Reshaping a nanobody against an archaeal DUF2283 protein

The target was a DUF2283 domain-containing protein from Archaea, possibly a single domain of a longer chain. The site lay mainly on its beta strands and partly on neighboring loops. All structures and binding outcomes here were computed; none came from an assay.

Target sequence: MAEEKTPMGAVKTRIPLYSAGFDEKGHILLCEEGICLKTDEESVKVPYSYVKEVQKVKDLPLAKVLVAIELYDQVGAKVNVEVGMADMHYNELKRACGK

Starting nanobody: QVQLQESGGGLVQPGGSLRLSCAASGSISSNNEMGWYRQTPGNQRELVATISSRGTTNYADSLKGRFTISRENAENTVYLQMNSLKPEDTAIYYCKYDKIISPYIDIFYWGQGTQVTVSS

Predicted structure:
């Protein structure tokens, strides 16, 4: 796996984000210092301390879950994210953010 | 990221009208949906109305005919015209900006809320 440089440090884990059709439409990178979220329309890179909530909204088919993430961006704006991911990645995201 | 600035709330008598405004700034997406939700103490936020960047509107069934949503795309501003107001319309009204990406991939922003109070 190629080492990826980010403003939040080296990438430890890549979490694919899935649409209702189960196509990957984005990802979250769990990095040394924080997370990097990328979709077609949004790119958010923040320290772990800026992540305020990580909660399961509901179960989805095929061992996936809908996850709600509340975070603050670099200018202090509150960003609300609801994304589908594998349930094992949700658990990993929670642990990384200390939630 | 997106910042929302709401205005137009206040105190009004039953039967009166108010017009709410919400201006979005920052990293505006080409495909988006803006709208209004309202909330009373002890309850979840409920849909009032939405309007897409292409102009498609949606209204809560109970509010159809009294409330009209519109938008000015050049200003990234959405408006809610509220007519024939009733005491049960009293709530905090929140603007929402939703980047429309895919089902189960949503990134959205809320305004701070503006109080609407309908009482004699």
């Amino acid at each position: 796996m190629a080492e990826e440089k980010t403003p939040m440090g080296a990438v430890k884990t890549r979490i694919p984000l899935y649409s209702a059709g189960f196509d990957e439409k984005g990802h979250i990178l769990l990095c040394e210092e924080g997370i990097c979220l990328k979709t077609d329309e949004e790119s958010v890179k923040v320290p772990y301390s800026y992540v305020k909530e990580v909660q399961k909204v509901k179960d989805l088919p095929l061992a996936k879950v809908l996850v709600a993430i509340e975070l603050y961006d670099q200018v202090g704006a509150k960003v609300n994210v609801e994304v589908g991911m594998a349930d094992m990645h949700y658990n990993e995201l929670k642990r990384a953010c200390g939630k | 990221q997106v910042q929302l600035q709401e205005s137009g709330g206040g105190l009004v008598q039953p039967g009166g009208s108010l017009r709410l405004s919400c201006a979005a700034s920052g990293s505006i997406s080409s495909n988006n949906e803006m709208g209004w939700y309202r909330q009373t103490p002890g309850n979840q936020r409920e849909l009032v109305a939405t309007i897409s960047s292409r102009g498609t509107t949606n209204y809560a069934d109970s509010l159809k005919g009294r409330f009209t949503i519109s938008r000015e795309n050049a200003e990234n501003t959405v408006y809610l015209q509220m007519n024939s107001l009733k005491p049960e319309d009293t709530a905090i009204y929140y603007c929402k900006y939703d980047k429309i990406i895919s089902p189960y991939i949503d990134i959205f922003y809320w305004g701070q809320g503006t109080q609407v109070t309908v009482s004699s």

Residues are numbered sequentially along each chain, not by an antibody scheme. Every swap was made in the binder, mostly in its CDR3 loop, and each mutant was built from and compared with the baseline, the best design up to that point.

The first mutant changed serine 29 to tyrosine in CDR1 and tyrosine 104 to valine in CDR3. Ser29 had grazed the target's Glu41, while Tyr104 had rested on its Ser19, Ala20, Leu60 and Leu66 and made a backbone hydrogen bond with Gly84. Following these swaps, the binder was predicted to bind far less tightly. No reliable pose emerged. Valine was probably too short to replace the ring, though Tyr29 may have contributed.

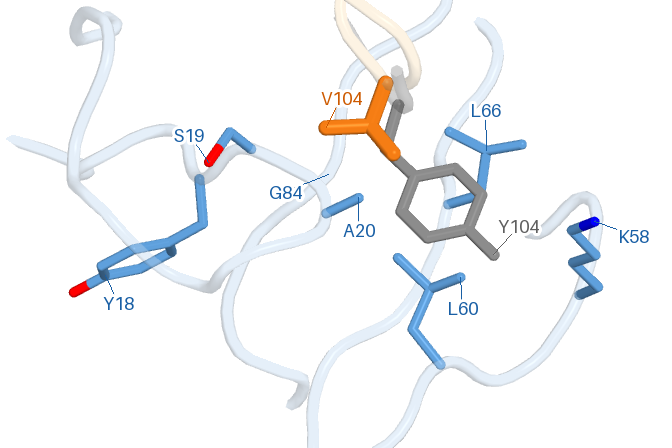
Tyrosine 104 to valine near the target's Ala20, Leu60 and Leu66, with the old side chain gray, the new one orange and target residues blue. Dashes in these pictures mark polar contacts in a single prediction; the discussion ignores those that don't recur across predictions.

Next came phenylalanine 108 to serine in CDR3. Phe108 had lain against the target's Asn80 and Glu82, its backbone bonded to Asn80. This variant was predicted to associate more readily, and became the baseline. Ser108 kept the backbone pairing, and framework Trp110 gained packing and a backbone bond with the target's Lys78. Removing the ring may have let the binder settle further along that strand.

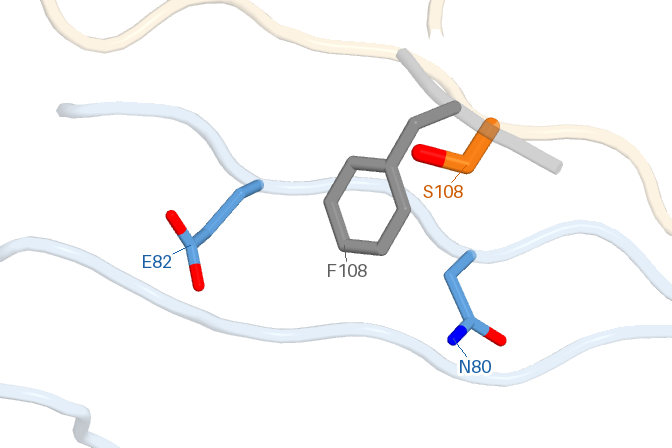
Phenylalanine 108 to serine beside the target's Asn80 and Glu82.

Isoleucine 105 to asparagine altered a CDR3 residue nestled against the target's Leu17, Tyr18 and Lys25. By prediction, this mutant should bind far less avidly than the baseline. It had no dependable pose, suggesting that a polar amide could not replace the hydrophobic packing.

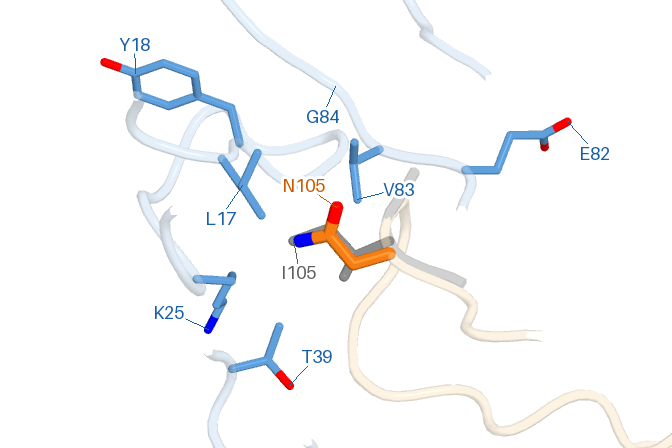
Isoleucine 105 to asparagine, laid onto the earlier pose, near the target's Leu17, Tyr18 and Lys25.

Isoleucine 101 to valine was paired with serine 108 to glycine. Ile101 had touched the target's Thr39, and Ser108 had paired with Asn80. With these swaps, the binder was expected to bind much less tightly. No convincing complex formed. Shorter reach at 101 or a floppier backbone at 108 could have been responsible.

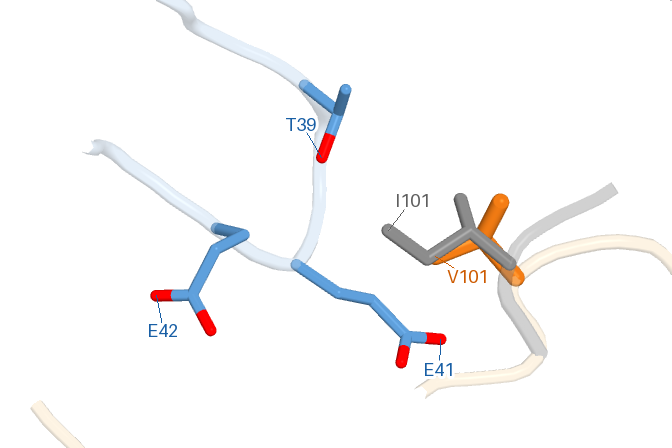
Isoleucine 101 to valine, laid onto the earlier pose, near the target's Thr39, Glu41 and Glu42.

Another mutant combined serine 102 to tryptophan with proline 103 to methionine. Ser102 had brushed the target's Ser19 and Lys25; Pro103 had both packed and backbone-bonded with Ala20. Following the change, predicted binding was far weaker. The pose was uncertain, perhaps because two larger side chains crowded the loop.

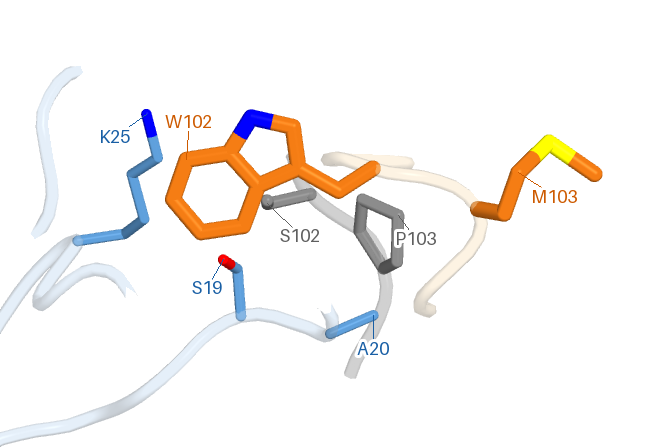
Serine 102 to tryptophan and proline 103 to methionine, laid onto the earlier pose, by the target's Ser19, Ala20 and Lys25.

Lysine 99 to arginine kept a positive charge in CDR3, where Lys99 had formed a salt bridge with the target's Glu42 and a hydrogen bond to the backbone of Glu41. The variant was computed to associate less readily than the baseline. Arg99 bridged both glutamates, but the backbone bond disappeared and the binder's Ile101 left Thr39. The bulkier group may have displaced the loop.

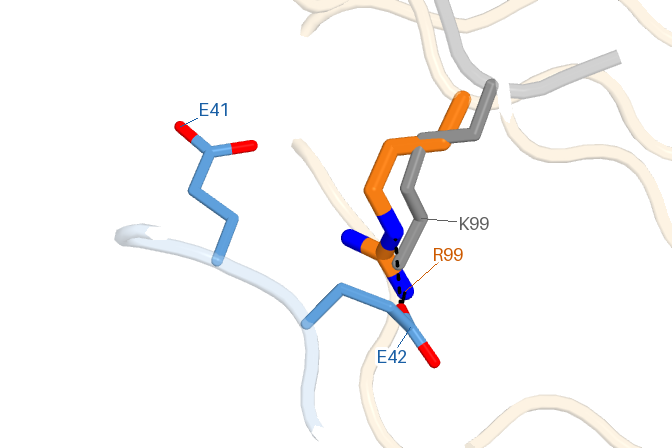
Lysine 99 to arginine beside the target's Glu41 and Glu42.

Serine 29 to leucine revisited the CDR1 position that skimmed the target's Glu41. This mutant was predicted to bind about as avidly as the baseline, and was not kept. Leu29 and Ile101 both packed on Glu41, but hydrophobic contact with a charged loop residue apparently offered little.

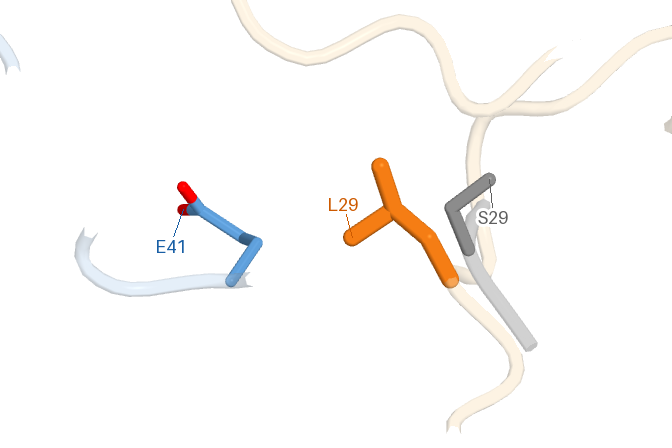
Serine 29 to leucine beside the target's Glu41.

Proline 103 to valine came with aspartate 106 to asparagine. Pro103 had sat on the target's Ala20, and Asp106 had paired with the backbone of Glu82, bringing two negative charges close. With both swaps, the binder was expected to bind more tightly, and it became the baseline. Val103 still touched Ala20, without the backbone bond, while Asn106 kept its pairing. Relief of charge repulsion was a plausible cause, although neither swap was tested alone.

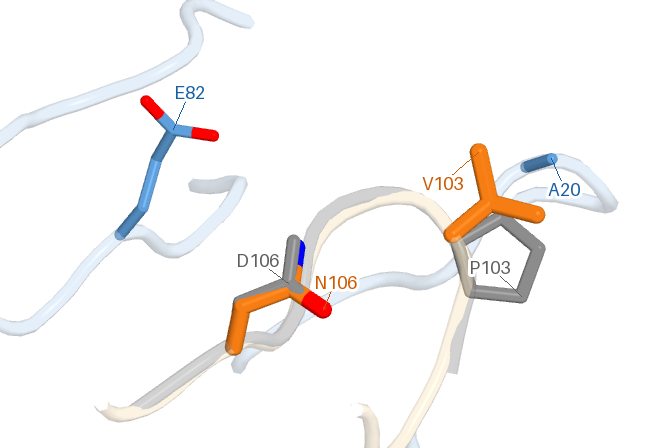
Proline 103 to valine and aspartate 106 to asparagine with the target's Ala20 and Glu82.

Valine 103 to glutamate and serine 108 to glutamate changed the residues facing the target's Ala20 and Asn80. Following these swaps, the binder was predicted to bind less tightly. Both contacts survived, and Glu108 even added packing and a hydrogen bond with Asn80. The contacts did not explain the decline, but extra negative charge may have suited this glutamate-bearing site poorly.

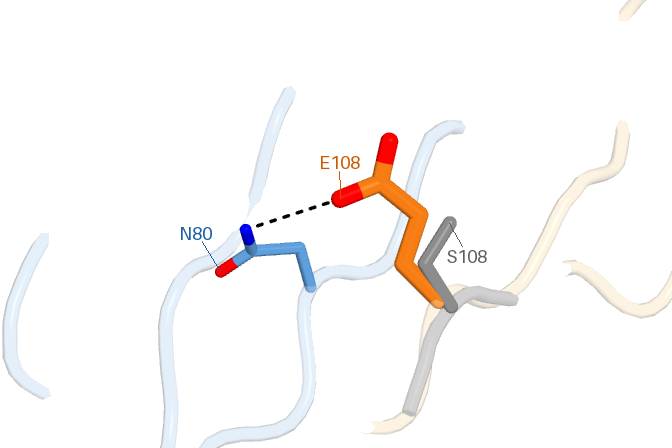
Serine 108 to glutamate beside the target's Asn80.

Isoleucine 105 to proline was combined with serine 108 to glycine, at the positions meeting the target's Leu17, Tyr18 and Lys25, and its Asn80, respectively. The variant was predicted to associate far less readily. No trustworthy pose was found. Both residues tend to disrupt strands, and proline also removed the isoleucine's bulk, so the cause remained ambiguous.

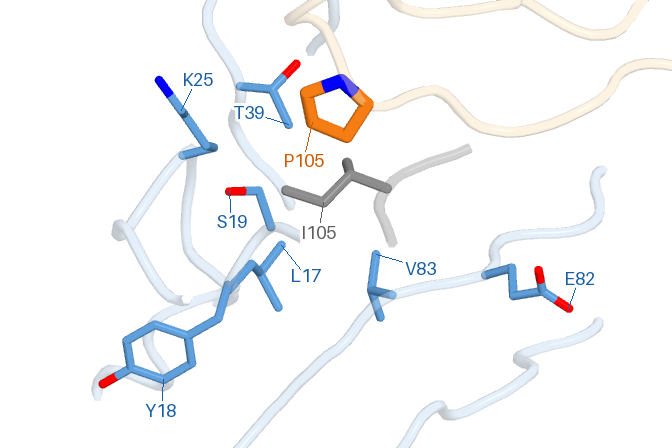
Isoleucine 105 to proline, laid onto the earlier pose, near the target's Leu17, Tyr18 and Lys25.

Serine 27 to tyrosine in CDR1 accompanied isoleucine 105 to arginine. Ser27 had lightly touched the target's Glu41 and Glu42, while Ile105 had held its patch around Leu17. The mutant was expected to bind far less avidly. Its placement was unresolved. A charge on that patch seemed the likelier problem, since asparagine alone had also fared badly there.

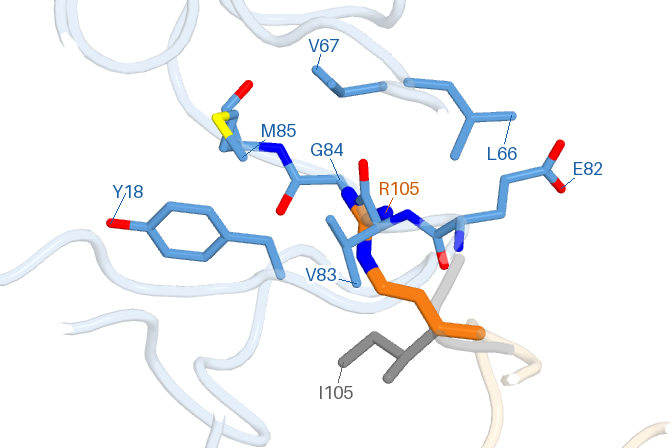
Isoleucine 105 to arginine, laid onto the earlier pose, near the target's Tyr18, Glu82 and Val83.

Isoleucine 101 to asparagine replaced the side chain resting on the target's Thr39. With this swap, the binder was expected to bind less tightly. Asn101 only grazed Thr39, Asp40 and Glu41, suggesting that the isoleucine's nonpolar contact had been useful.

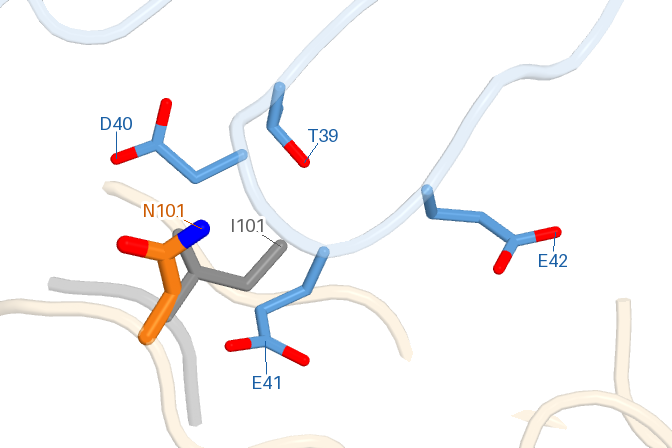
Isoleucine 101 to asparagine near the target's Thr39, Asp40 and Glu41.

Tyrosine 104 to isoleucine was joined by tyrosine 109 to histidine. Tyr104 had covered the target's surface around Leu60 and Leu66; Tyr109 had lain on Val79 and hydrogen-bonded to Glu42. Following these swaps, predicted binding fell sharply. No reliable pose remained. A branched side chain may again have been a poor substitute at 104, but the change at 109 could also have mattered.

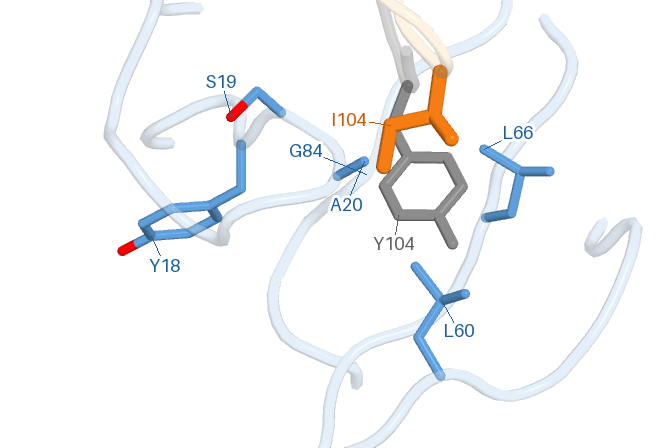
Tyrosine 104 to isoleucine near the target's Ala20, Leu60 and Leu66.

Serine 102 to threonine was tried with isoleucine 105 to arginine. Ser102 had hardly reached the target's Ser19 and Lys25, whereas Ile105 had packed on Leu17, Tyr18 and Lys25. The variant was computed to associate far less readily. It could not be placed with confidence. Since threonine was a mild change, suspicion again fell on arginine.

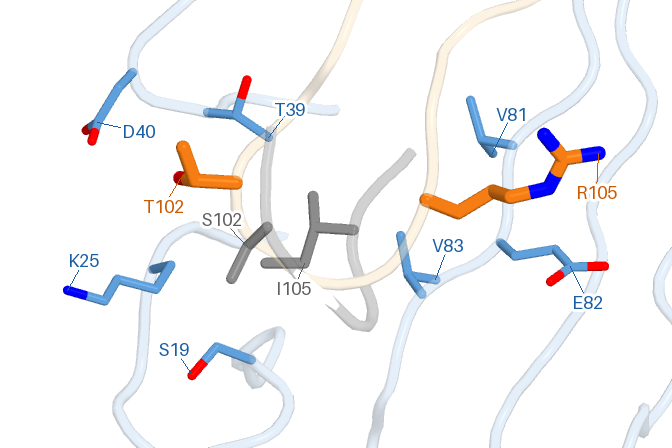
Serine 102 to threonine and isoleucine 105 to arginine near the target's Ser19, Lys25 and Glu82.

Aspartate 98 to lysine and lysine 99 to methionine altered adjacent CDR3 residues. Asp98 had made no steady target contact, while Lys99 had bonded to the target's Glu41 and Glu42. By prediction, this mutant should bind more avidly, and it became the baseline. Met99 packed on Glu42 without a salt bridge, Lys98 made no lasting contact, and Asn106 gained a hydrogen bond to Glu82. The salt bridge was apparently dispensable here. Removing a negative charge may have helped, but the swaps could not be separated.

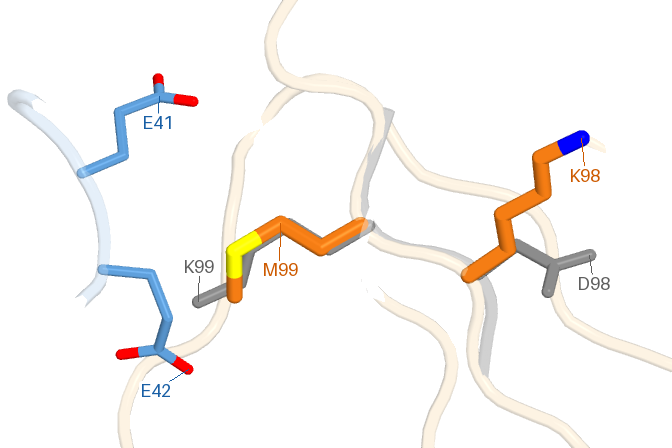
Aspartate 98 to lysine and lysine 99 to methionine near the target's Glu41 and Glu42.

Tyrosine 104 to phenylalanine came with asparagine 106 to arginine. Tyr104 had touched the target's Ser19, Ala20, Leu60 and Leu66, and Asn106 had bonded to Glu82. With these swaps, the binder was expected to bind about as tightly, so the baseline stood. Phe104 kept its packing except on Ser19, and Arg106 retained only the backbone pairing. The ring at 104 seemed to matter more than its hydroxyl, unless the two effects cancelled.

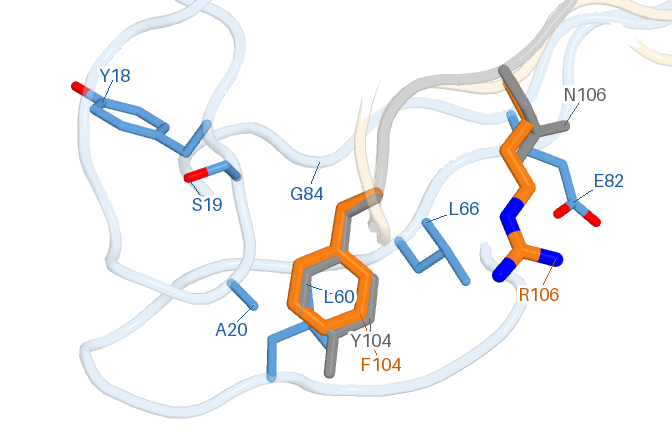
Tyrosine 104 to phenylalanine and asparagine 106 to arginine with the target's Leu60, Leu66 and Glu82.

Isoleucine 107 to phenylalanine enlarged a CDR3 residue lying against the target's Glu42 and Val81. Following this swap, the binder was predicted to bind less tightly. Phe107 additionally reached Leu37, Thr39 and Val44, but the binder's Trp110 lost its backbone bond with Lys78. The ring may have wedged the paired strands apart.

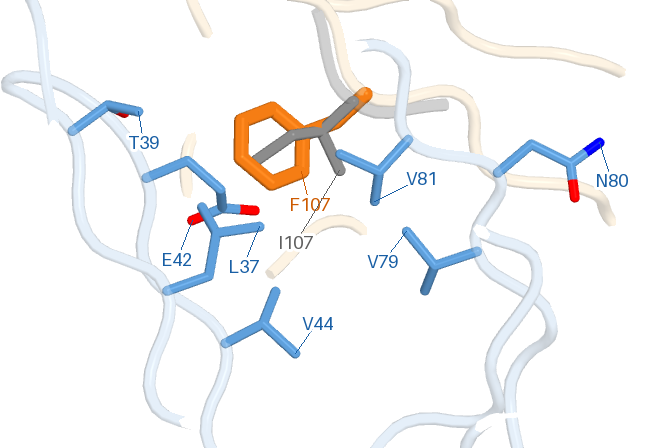
Isoleucine 107 to phenylalanine among the target's Leu37, Glu42, Val44 and Val81.

Serine 108 to glutamate was combined with tyrosine 109 to glutamine. Ser108 had paired with the target's Asn80, and Tyr109 had contacted Val79 and Glu42. The variant was predicted to associate far less readily. The Asn80 and Val79 contacts persisted, but Glu42 lost its hydrogen bonds from both position 109 and the binder's Ser27. That loss and the added negative charge may each have cost something.

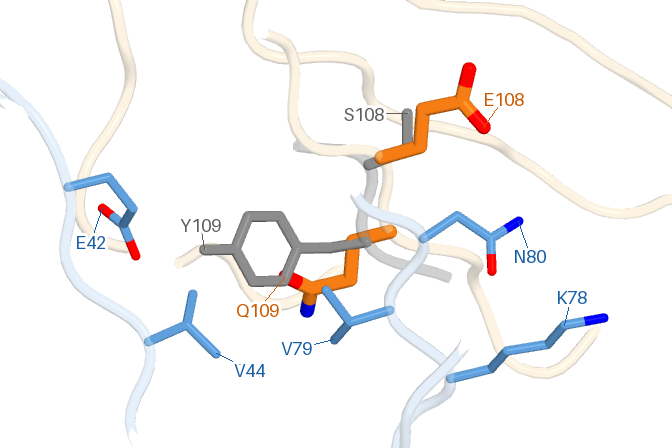
Serine 108 to glutamate and tyrosine 109 to glutamine near the target's Glu42, Val79 and Asn80.

The best design overall carried aspartate 98 to lysine, lysine 99 to methionine, proline 103 to valine, aspartate 106 to asparagine and phenylalanine 108 to serine. It was predicted to bind far more tightly than the starting nanobody, with a confidently modelled interface.

Final nanobody: QVQLQESGGGLVQPGGSLRLSCAASGSISSNNEMGWYRQTPGNQRELVATISSRGTTNYADSLKGRFTISRENAENTVYLQMNSLKPEDTAIYYCKYKMIISVYINISYWGQGTQVTVSS

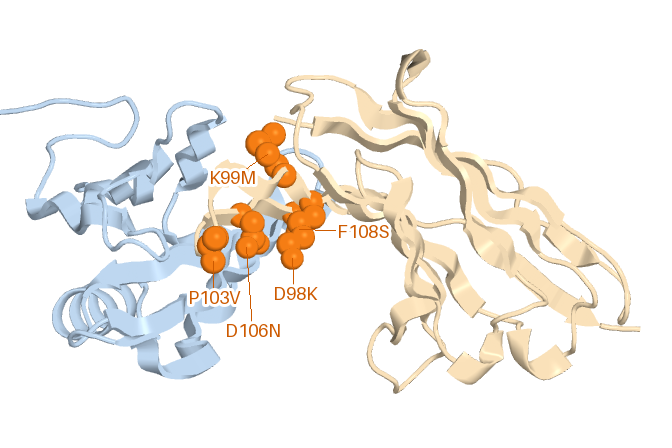
The final complex, with the target pale blue, the binder pale orange and side chains differing from the start as orange spheres.

The predictions favored a binder whose backbone paired with the target's Gly84, Glu82, Asn80 and Lys78 through its positions 104, 106, 108 and 110. Around that pairing, they favored an aromatic ring at 104 against Leu60 and Leu66, isoleucine at 105 against Leu17 and Tyr18, and isoleucines at 101 and 107 against Thr39 and Val81. They also favored a small serine at 108, a nonacidic residue at 106, and tyrosine at 109 reaching Glu42, with methionine at 99 alongside lysine at 98. They argued against polar residues at 101 or 105, extra bulk at 107, arginine at 99 and, less certainly because those swaps came in pairs, glycine at 108 or added negative charge in CDR3.